# Tuning a nanobody against ribosomal protein eL20

The target is large ribosomal subunit protein eL20 from Candidatus Nanopusillus sp., possibly just one domain of it: MDKKVFRIKGVIVKRKLLRPKIKKEGLPTYRRVVITFERELVAVNEKDALEKIYSLYGGIHRVKRFQIKIKEIKEVPIEEVKDLQLKKFLLAIQNGEI

The starting binder is a 124-residue nanobody (VHH): QVKLEESGGGLVQAGGSLRLSCAASERTTSIIEMAWFRQAPGAEREFVAVILVSSGSAYYADSVKGRFTISRDNAKVTVYLQMNNLKREDTAVYFCAVDEFIGLSDNWEDYDYWGQGTQVTVSS

The site on the target combines a helix (Glu46, Lys47, Leu50 and Tyr54), the loop residue Asn45, and a strand running from Lys69 through Ile70, Lys71 and Glu72 to Ile73. The nanobody meets the start of the helix with CDR2 and reaches both helix and strand with CDR3. Its numbering is sequential along the chain and follows no antibody scheme.

All structures and outcomes here are computed predictions, and none has been checked at the bench. Each mutant is made from the best design so far and compared with it.

## Phe101→Met

The binder's Phe101, in CDR3, lies against Lys69 and Lys71 on the target strand. With methionine here, predicted binding is worse than for the starting design, so Phe101 stays.

The mutant cannot be placed reliably on the target. A flat ring probably covers the hydrocarbon stems of the lysines better than a thin, flexible chain does.

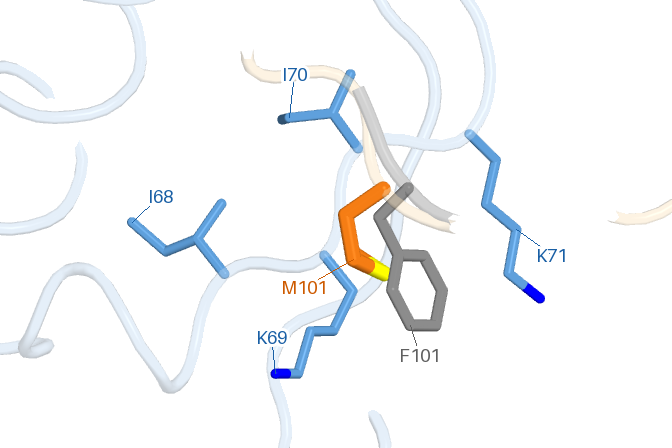
Phe101→Met laid onto the earlier design's pose near target Lys69, Ile70 and Lys71, with the old side chain gray, the new one orange and target residues blue. Only one of the repeated predictions is pictured each time, with dashes for its possible hydrogen bonds; the text goes by what most predictions agree on, which may be fewer bonds.

## Gly103→Ser

Gly103, in CDR3, only grazes the target's Leu50 and Tyr54. The serine mutant is predicted to bind more tightly, and it becomes the best design so far.

Ser103 makes the same faint contacts, so they don't explain the gain. Serine allows fewer backbone conformations than glycine and may help hold the loop in shape.

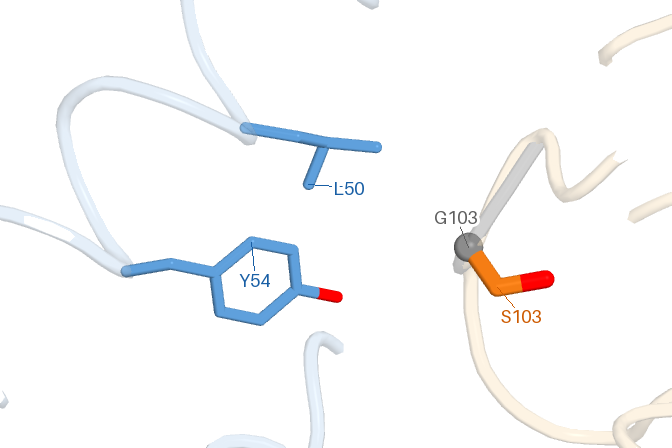
Gly103→Ser beside target Leu50 and Tyr54.

## Ile102→Val

The binder's Ile102 forms a backbone-to-backbone hydrogen bond with target Ile70, and rests against the strand from Ile70 to Ile73. With valine in its place, binding is expected to decrease, and isoleucine is kept.

Val102 retains the hydrogen bond and touches the target's Leu50, Ile70 and Ile73, but loses Lys71 and Glu72. Being one carbon shorter, it probably covers the strand less completely.

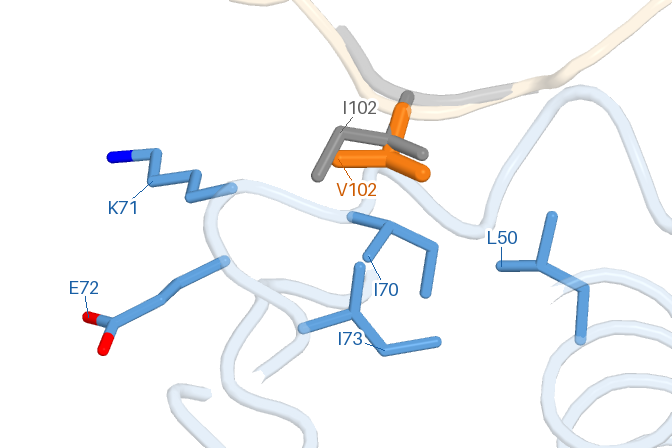
Ile102→Val with target Leu50 and the strand from Ile70 to Ile73.

## Ser54→Arg

Ser54, in CDR2, just brushes the target's Ile73. The arginine mutant has worse predicted binding than the best design so far and is dropped.

Arg54 finds no lasting contact with the target. A long, charged side chain may be a poor neighbor for a hydrophobic isoleucine, though so small a change in contacts leaves the cause uncertain.

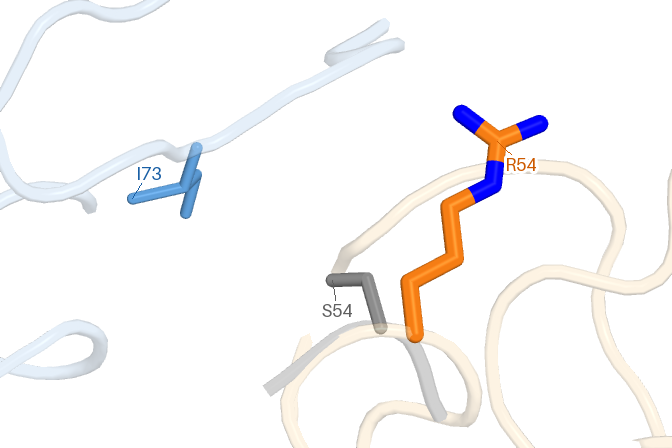
Ser54→Arg near target Ile73.

## Tyr59→Asp

Tyr59, in CDR2, leans on the target's Asn45 and Lys47 and hydrogen-bonds to both the side chain and the backbone of Glu46. The aspartate mutant is predicted to bind far more loosely, so Tyr59 remains.

No dependable bound structure emerges. Aspartate lacks the ring and the reach of tyrosine, and it brings a negative charge close to target Glu46. Any of these could contribute.

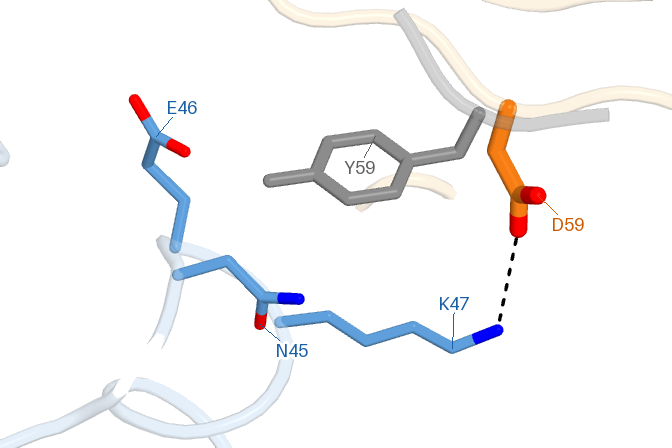
Tyr59→Asp with target Asn45, Glu46 and Lys47.

## Leu52→His

The binder's Leu52, also in CDR2, sits against target Glu46. Once it becomes histidine, binding is expected to fall sharply, and the mutation is discarded.

The position of this mutant on the target is uncertain. Glutamate has a short nonpolar stem beneath its charge, and leucine may fit against it in a way that a rigid, polar ring cannot.

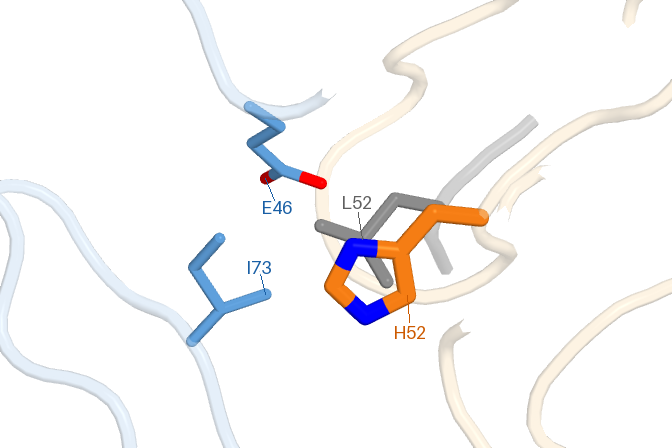
Leu52→His near target Glu46 and Ile73.

## Ile102→Tyr

Here the binder's Ile102, which lines the target strand from Ile70 to Ile73 and pairs with the Ile70 backbone, gives way to tyrosine. Predicted binding is much worse, and Ile102 stays.

The mutant has no trustworthy docked arrangement. Taken with valine, this suggests a space suited to isoleucine: a smaller side chain underfills it, while a large ring may push the two backbones apart.

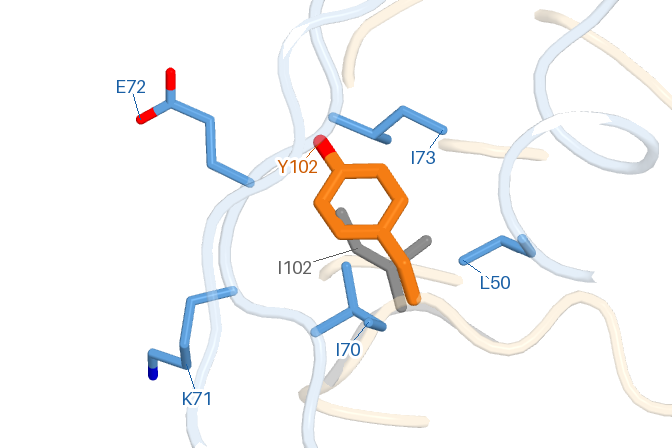
Ile102→Tyr with target Leu50 and the strand from Ile70 to Ile73.

## Tyr59→Leu

Leucine replaces the binder's Tyr59, the residue that hydrogen-bonds to target Glu46 and touches Asn45 and Lys47. This mutant is predicted to bind more loosely and is not kept.

Leu59 still touches Lys47, but the Asn45 contact and its hydrogen bonds to Glu46 are gone. The backbones of binder Ser103 and Leu104 gain hydrogen bonds to target Lys47, which apparently do not compensate. A hydrophobic side chain seems to do only part of the tyrosine's job.

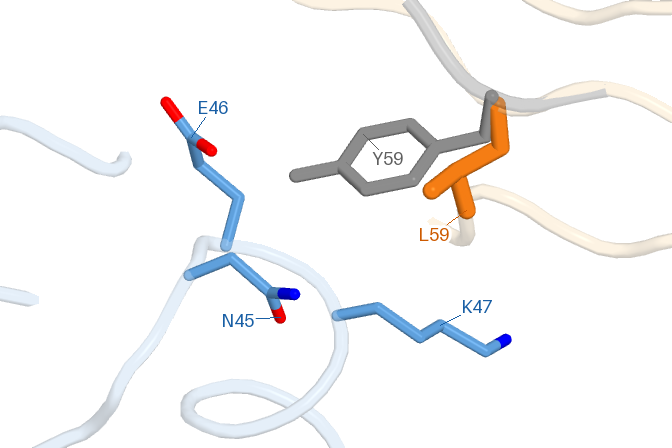
Tyr59→Leu with target Asn45, Glu46 and Lys47.

## Tyr59→Arg

The same binder tyrosine, set against target Asn45, Glu46 and Lys47, now becomes arginine. Binding is expected to decrease greatly, so tyrosine is retained.

The modelled complex is too uncertain to read contacts from. Arginine could in principle pair with Glu46, but it would also lie near the positive Lys47. With both charges faring worse than leucine, the position seems to prefer a neutral side chain, ideally one that also hydrogen-bonds.

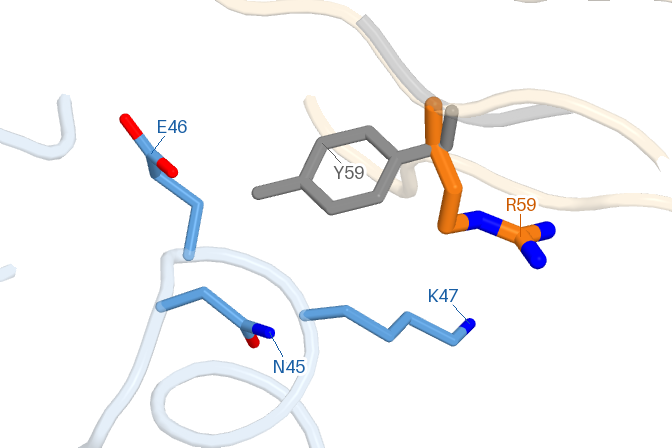
Tyr59→Arg with target Asn45, Glu46 and Lys47.

## Leu104→Glu

Leu104, in CDR3, nestles against Glu46, Lys47 and Leu50 on the target helix. The glutamate mutant has far worse predicted binding and is set aside.

It does not settle convincingly on the target. Although Lys47 offers an opposite charge, the leucine probably uses the nonpolar surface formed by Leu50 and the stems of its charged neighbors, where burying a carboxylate would be costly.

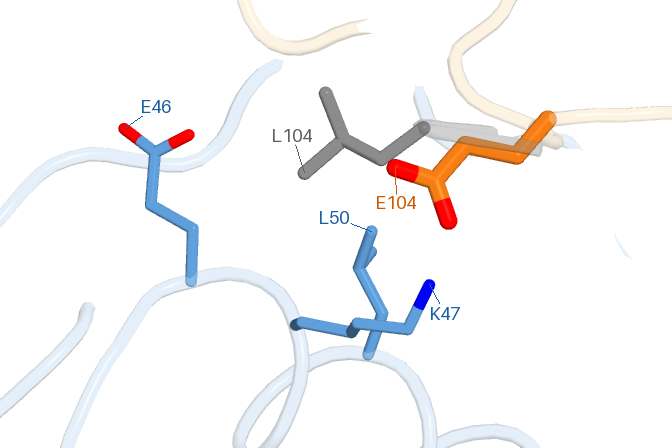
Leu104→Glu with target Glu46, Lys47 and Leu50.

## Leu104→Trp

Tryptophan takes the place of binder Leu104 against target Glu46, Lys47 and Leu50. The prediction is much looser binding, and Leu104 stays.

Again there is no reliable placement. Tryptophan is largely hydrophobic, so that property alone seems insufficient. Its double ring may be too bulky for this spot on the helix.

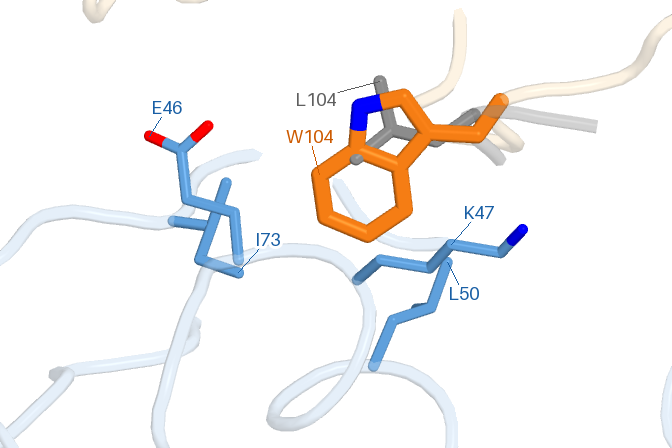
Leu104→Trp with target Glu46, Lys47, Leu50 and Ile73.

## Leu52→Ile

The binder's Leu52, which rests on target Glu46, is swapped for its isomer. Binding is expected to stay about level with the best design so far, which keeps its leucine.

Ile52 touches Glu46 too. Elsewhere, binder Tyr59 gains a close contact with Glu46, while Ile102 loses its contact with target Lys71. Set beside histidine, this suggests that aliphatic character and size matter more here than where the chain branches.

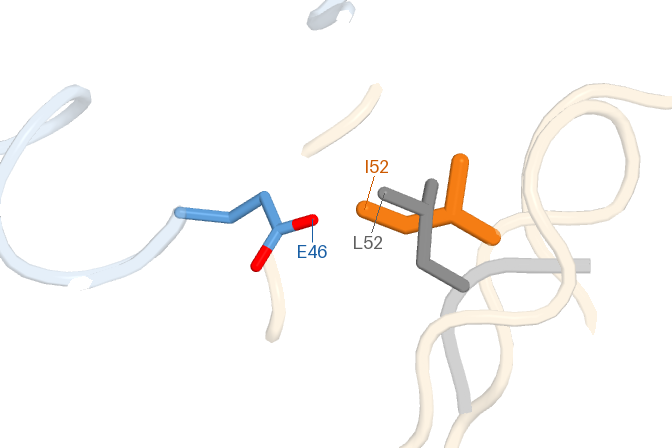
Leu52→Ile beside target Glu46.

## Ile32→Lys

Ile32, in CDR1, makes only glancing contact with the target's Lys71. With lysine here, predicted binding is better, and this mutation is carried forward alongside Ser103.

Lys32 is just as marginal a neighbor of Lys71, and binder Ile102 loses its contact with that residue, so the contacts don't account for the gain. A polar side chain may simply suit the edge of the interface better than a hydrophobic one.

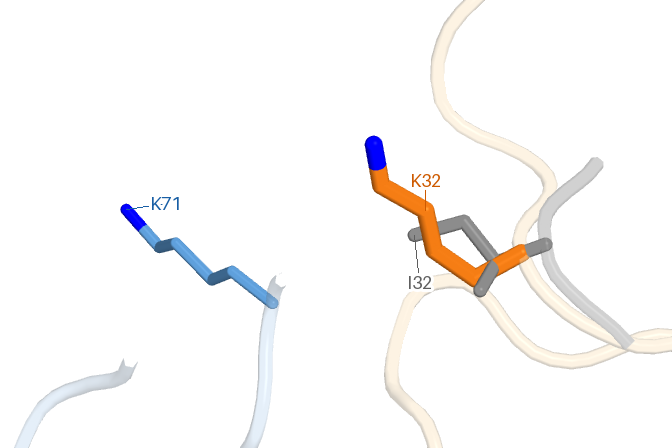
Ile32→Lys near target Lys71.

## Phe101→Tyr

In the best design so far, binder Phe101 lies across the target's Lys69, Ile70 and Lys71. Given a hydroxyl, it is predicted to bind about as well as before, and phenylalanine is kept.

Tyr101 holds on to both lysines but no longer touches Ile70. Together with the methionine result, this points to the aromatic ring as the useful feature, with the hydroxyl bringing no clear benefit.

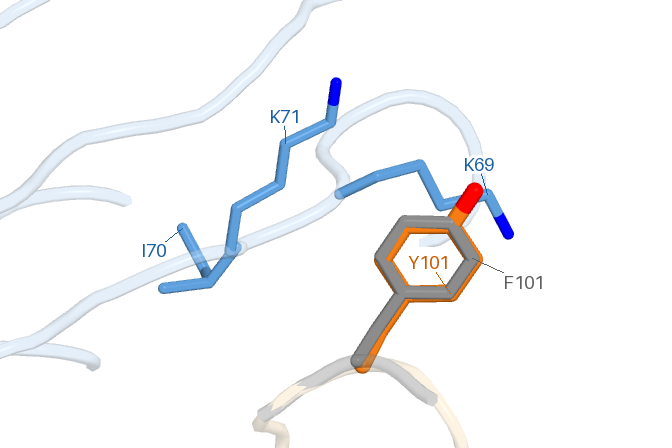
Phe101→Tyr with target Lys69, Ile70 and Lys71.

## Lys32→Arg

The binder's new Lys32, in faint contact with target Lys71, is changed to arginine. Binding is expected to remain roughly the same, so Lys32 stays.

Arg32 lies against Lys71 and hydrogen-bonds to its backbone. Extra contacts need not mean a better design: the cost of fixing a flexible side chain next to another positive charge may offset them.

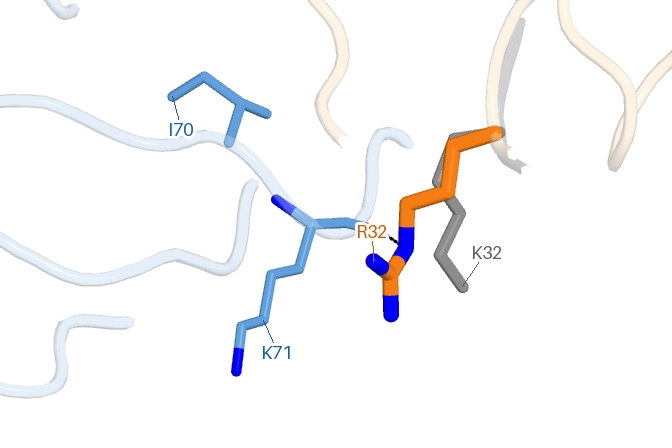
Lys32→Arg with target Ile70 and Lys71.

## Leu104→Asp

Aspartate replaces binder Leu104 where it meets target Glu46, Lys47 and Leu50. Predicted binding is far worse, and the mutation is dropped.

No credible bound arrangement is found. As with glutamate, the likely problem is a negative charge on a nonpolar patch beside Glu46, and the shorter chain offers even less hydrocarbon to cover Leu50.

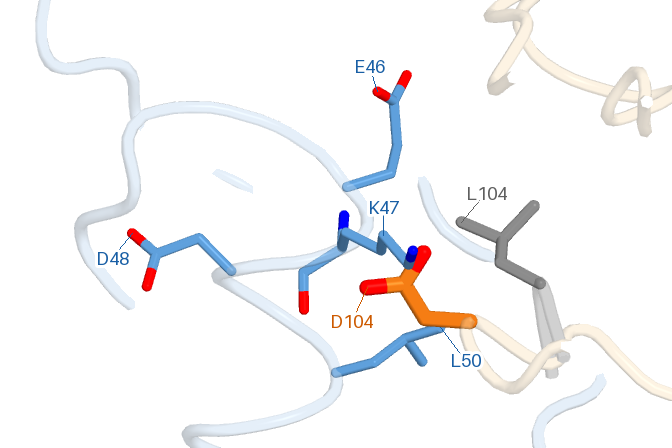
Leu104→Asp laid onto the earlier design's pose, with target Glu46, Lys47, Asp48 and Leu50.

## Leu104→Tyr

The binder's Leu104, still seated on target Glu46, Lys47 and Leu50, becomes tyrosine. This mutant is predicted to bind much more loosely, so leucine remains.

Its placement on the target is unresolved. The result echoes tryptophan and suggests that a long, flat ring fits poorly where a compact, branched side chain sits.

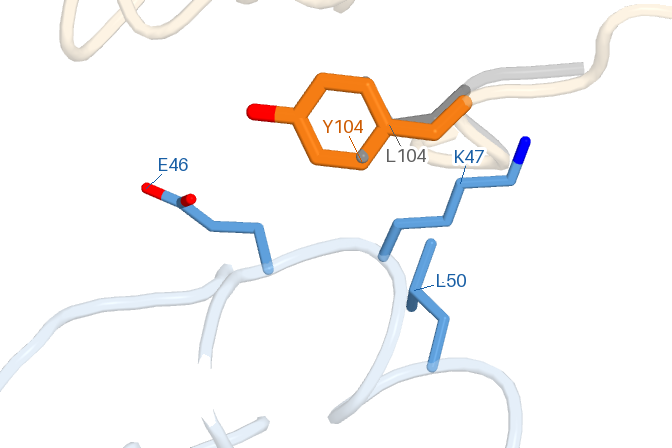
Leu104→Tyr with target Glu46, Lys47 and Leu50.

## Asp112→Glu

Asp112, in CDR3, has no persistent contact with the target. With glutamate here, binding is expected to increase, and this mutant becomes the best design so far.

Glu112 has no persistent contact either, and the charge is unchanged, so the interface offers no explanation. An indirect effect on the shape of CDR3 is possible.

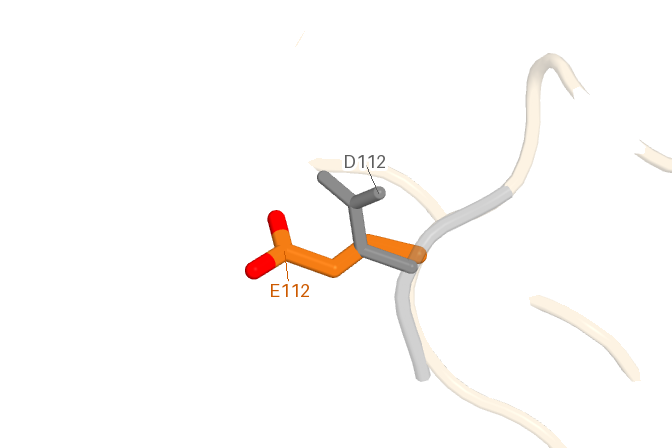
Asp112→Glu, with no target residue close enough to be drawn.

## Leu104→Pro

Proline is substituted for binder Leu104, the CDR3 contact with target Glu46, Lys47 and Leu50. Predicted binding is much worse than for the best design so far, and Leu104 is kept.

This mutant also lacks a well-defined place on the target. Proline is nonpolar, but it has little reach, constrains the backbone and has no amide hydrogen. It may both leave the helix uncovered and distort the loop.

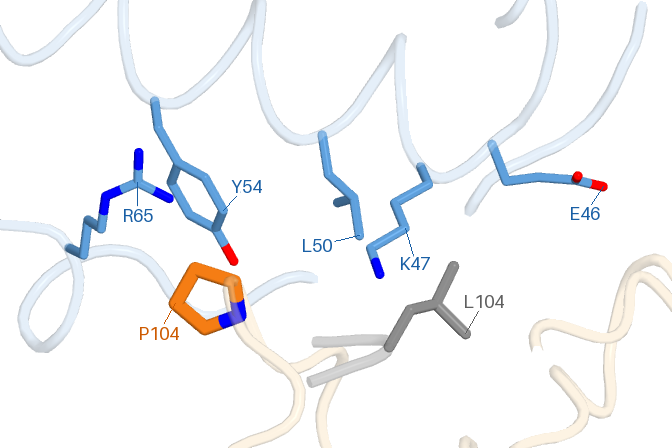
Leu104→Pro laid onto the earlier design's pose, with target Glu46, Lys47, Leu50, Tyr54 and Arg65.

## The resulting design

The best design overall carries Ile32→Lys, Gly103→Ser and Asp112→Glu: QVKLEESGGGLVQAGGSLRLSCAASERTTSIKEMAWFRQAPGAEREFVAVILVSSGSAYYADSVKGRFTISRDNAKVTVYLQMNNLKREDTAVYFCAVDEFISLSDNWEDYEYWGQGTQVTVSS

It is predicted to bind far better than the starting nanobody, although confidence in its modelled interface is only moderate. All the retained mutations lie at the fringe of the contact area or outside it.

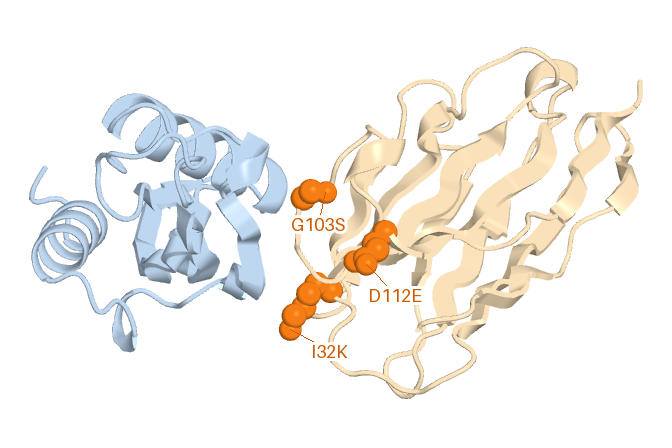
The whole final complex, with the target pale blue, the binder pale orange and the side chains that differ from the start shown as orange spheres.

## What this target wants from a binder

At the start of the target helix, the predictions favor neutral hydrogen-bonding groups around Glu46. In the final design these come from binder Ser55, Ser57 and Tyr59, with the tyrosine also touching Asn45 and Lys47 and bonding to the backbone of Glu46 and Lys47. Binder position 52 suits leucine or isoleucine against Glu46. Position 104 favors leucine over every alternative tried, probably because it fits the nonpolar surface of Glu46, Lys47 and Leu50.

Along the target strand, the predictions favor an aromatic ring, phenylalanine or tyrosine, at binder position 101 against Lys69 and Lys71. Position 102 prefers isoleucine, with its backbone hydrogen-bonded to target Ile70 and its side chain reaching toward Ile73.

The predictions argue against charges at binder positions 59 and 104, large rings at 102 and 104, proline at 104, histidine at 52 and arginine at 54. Slimming down 59, 101 or 102 also costs predicted binding. They favor keeping this core intact and adjusting its surroundings, with lysine or arginine at 32, serine at 103 and glutamate at 112.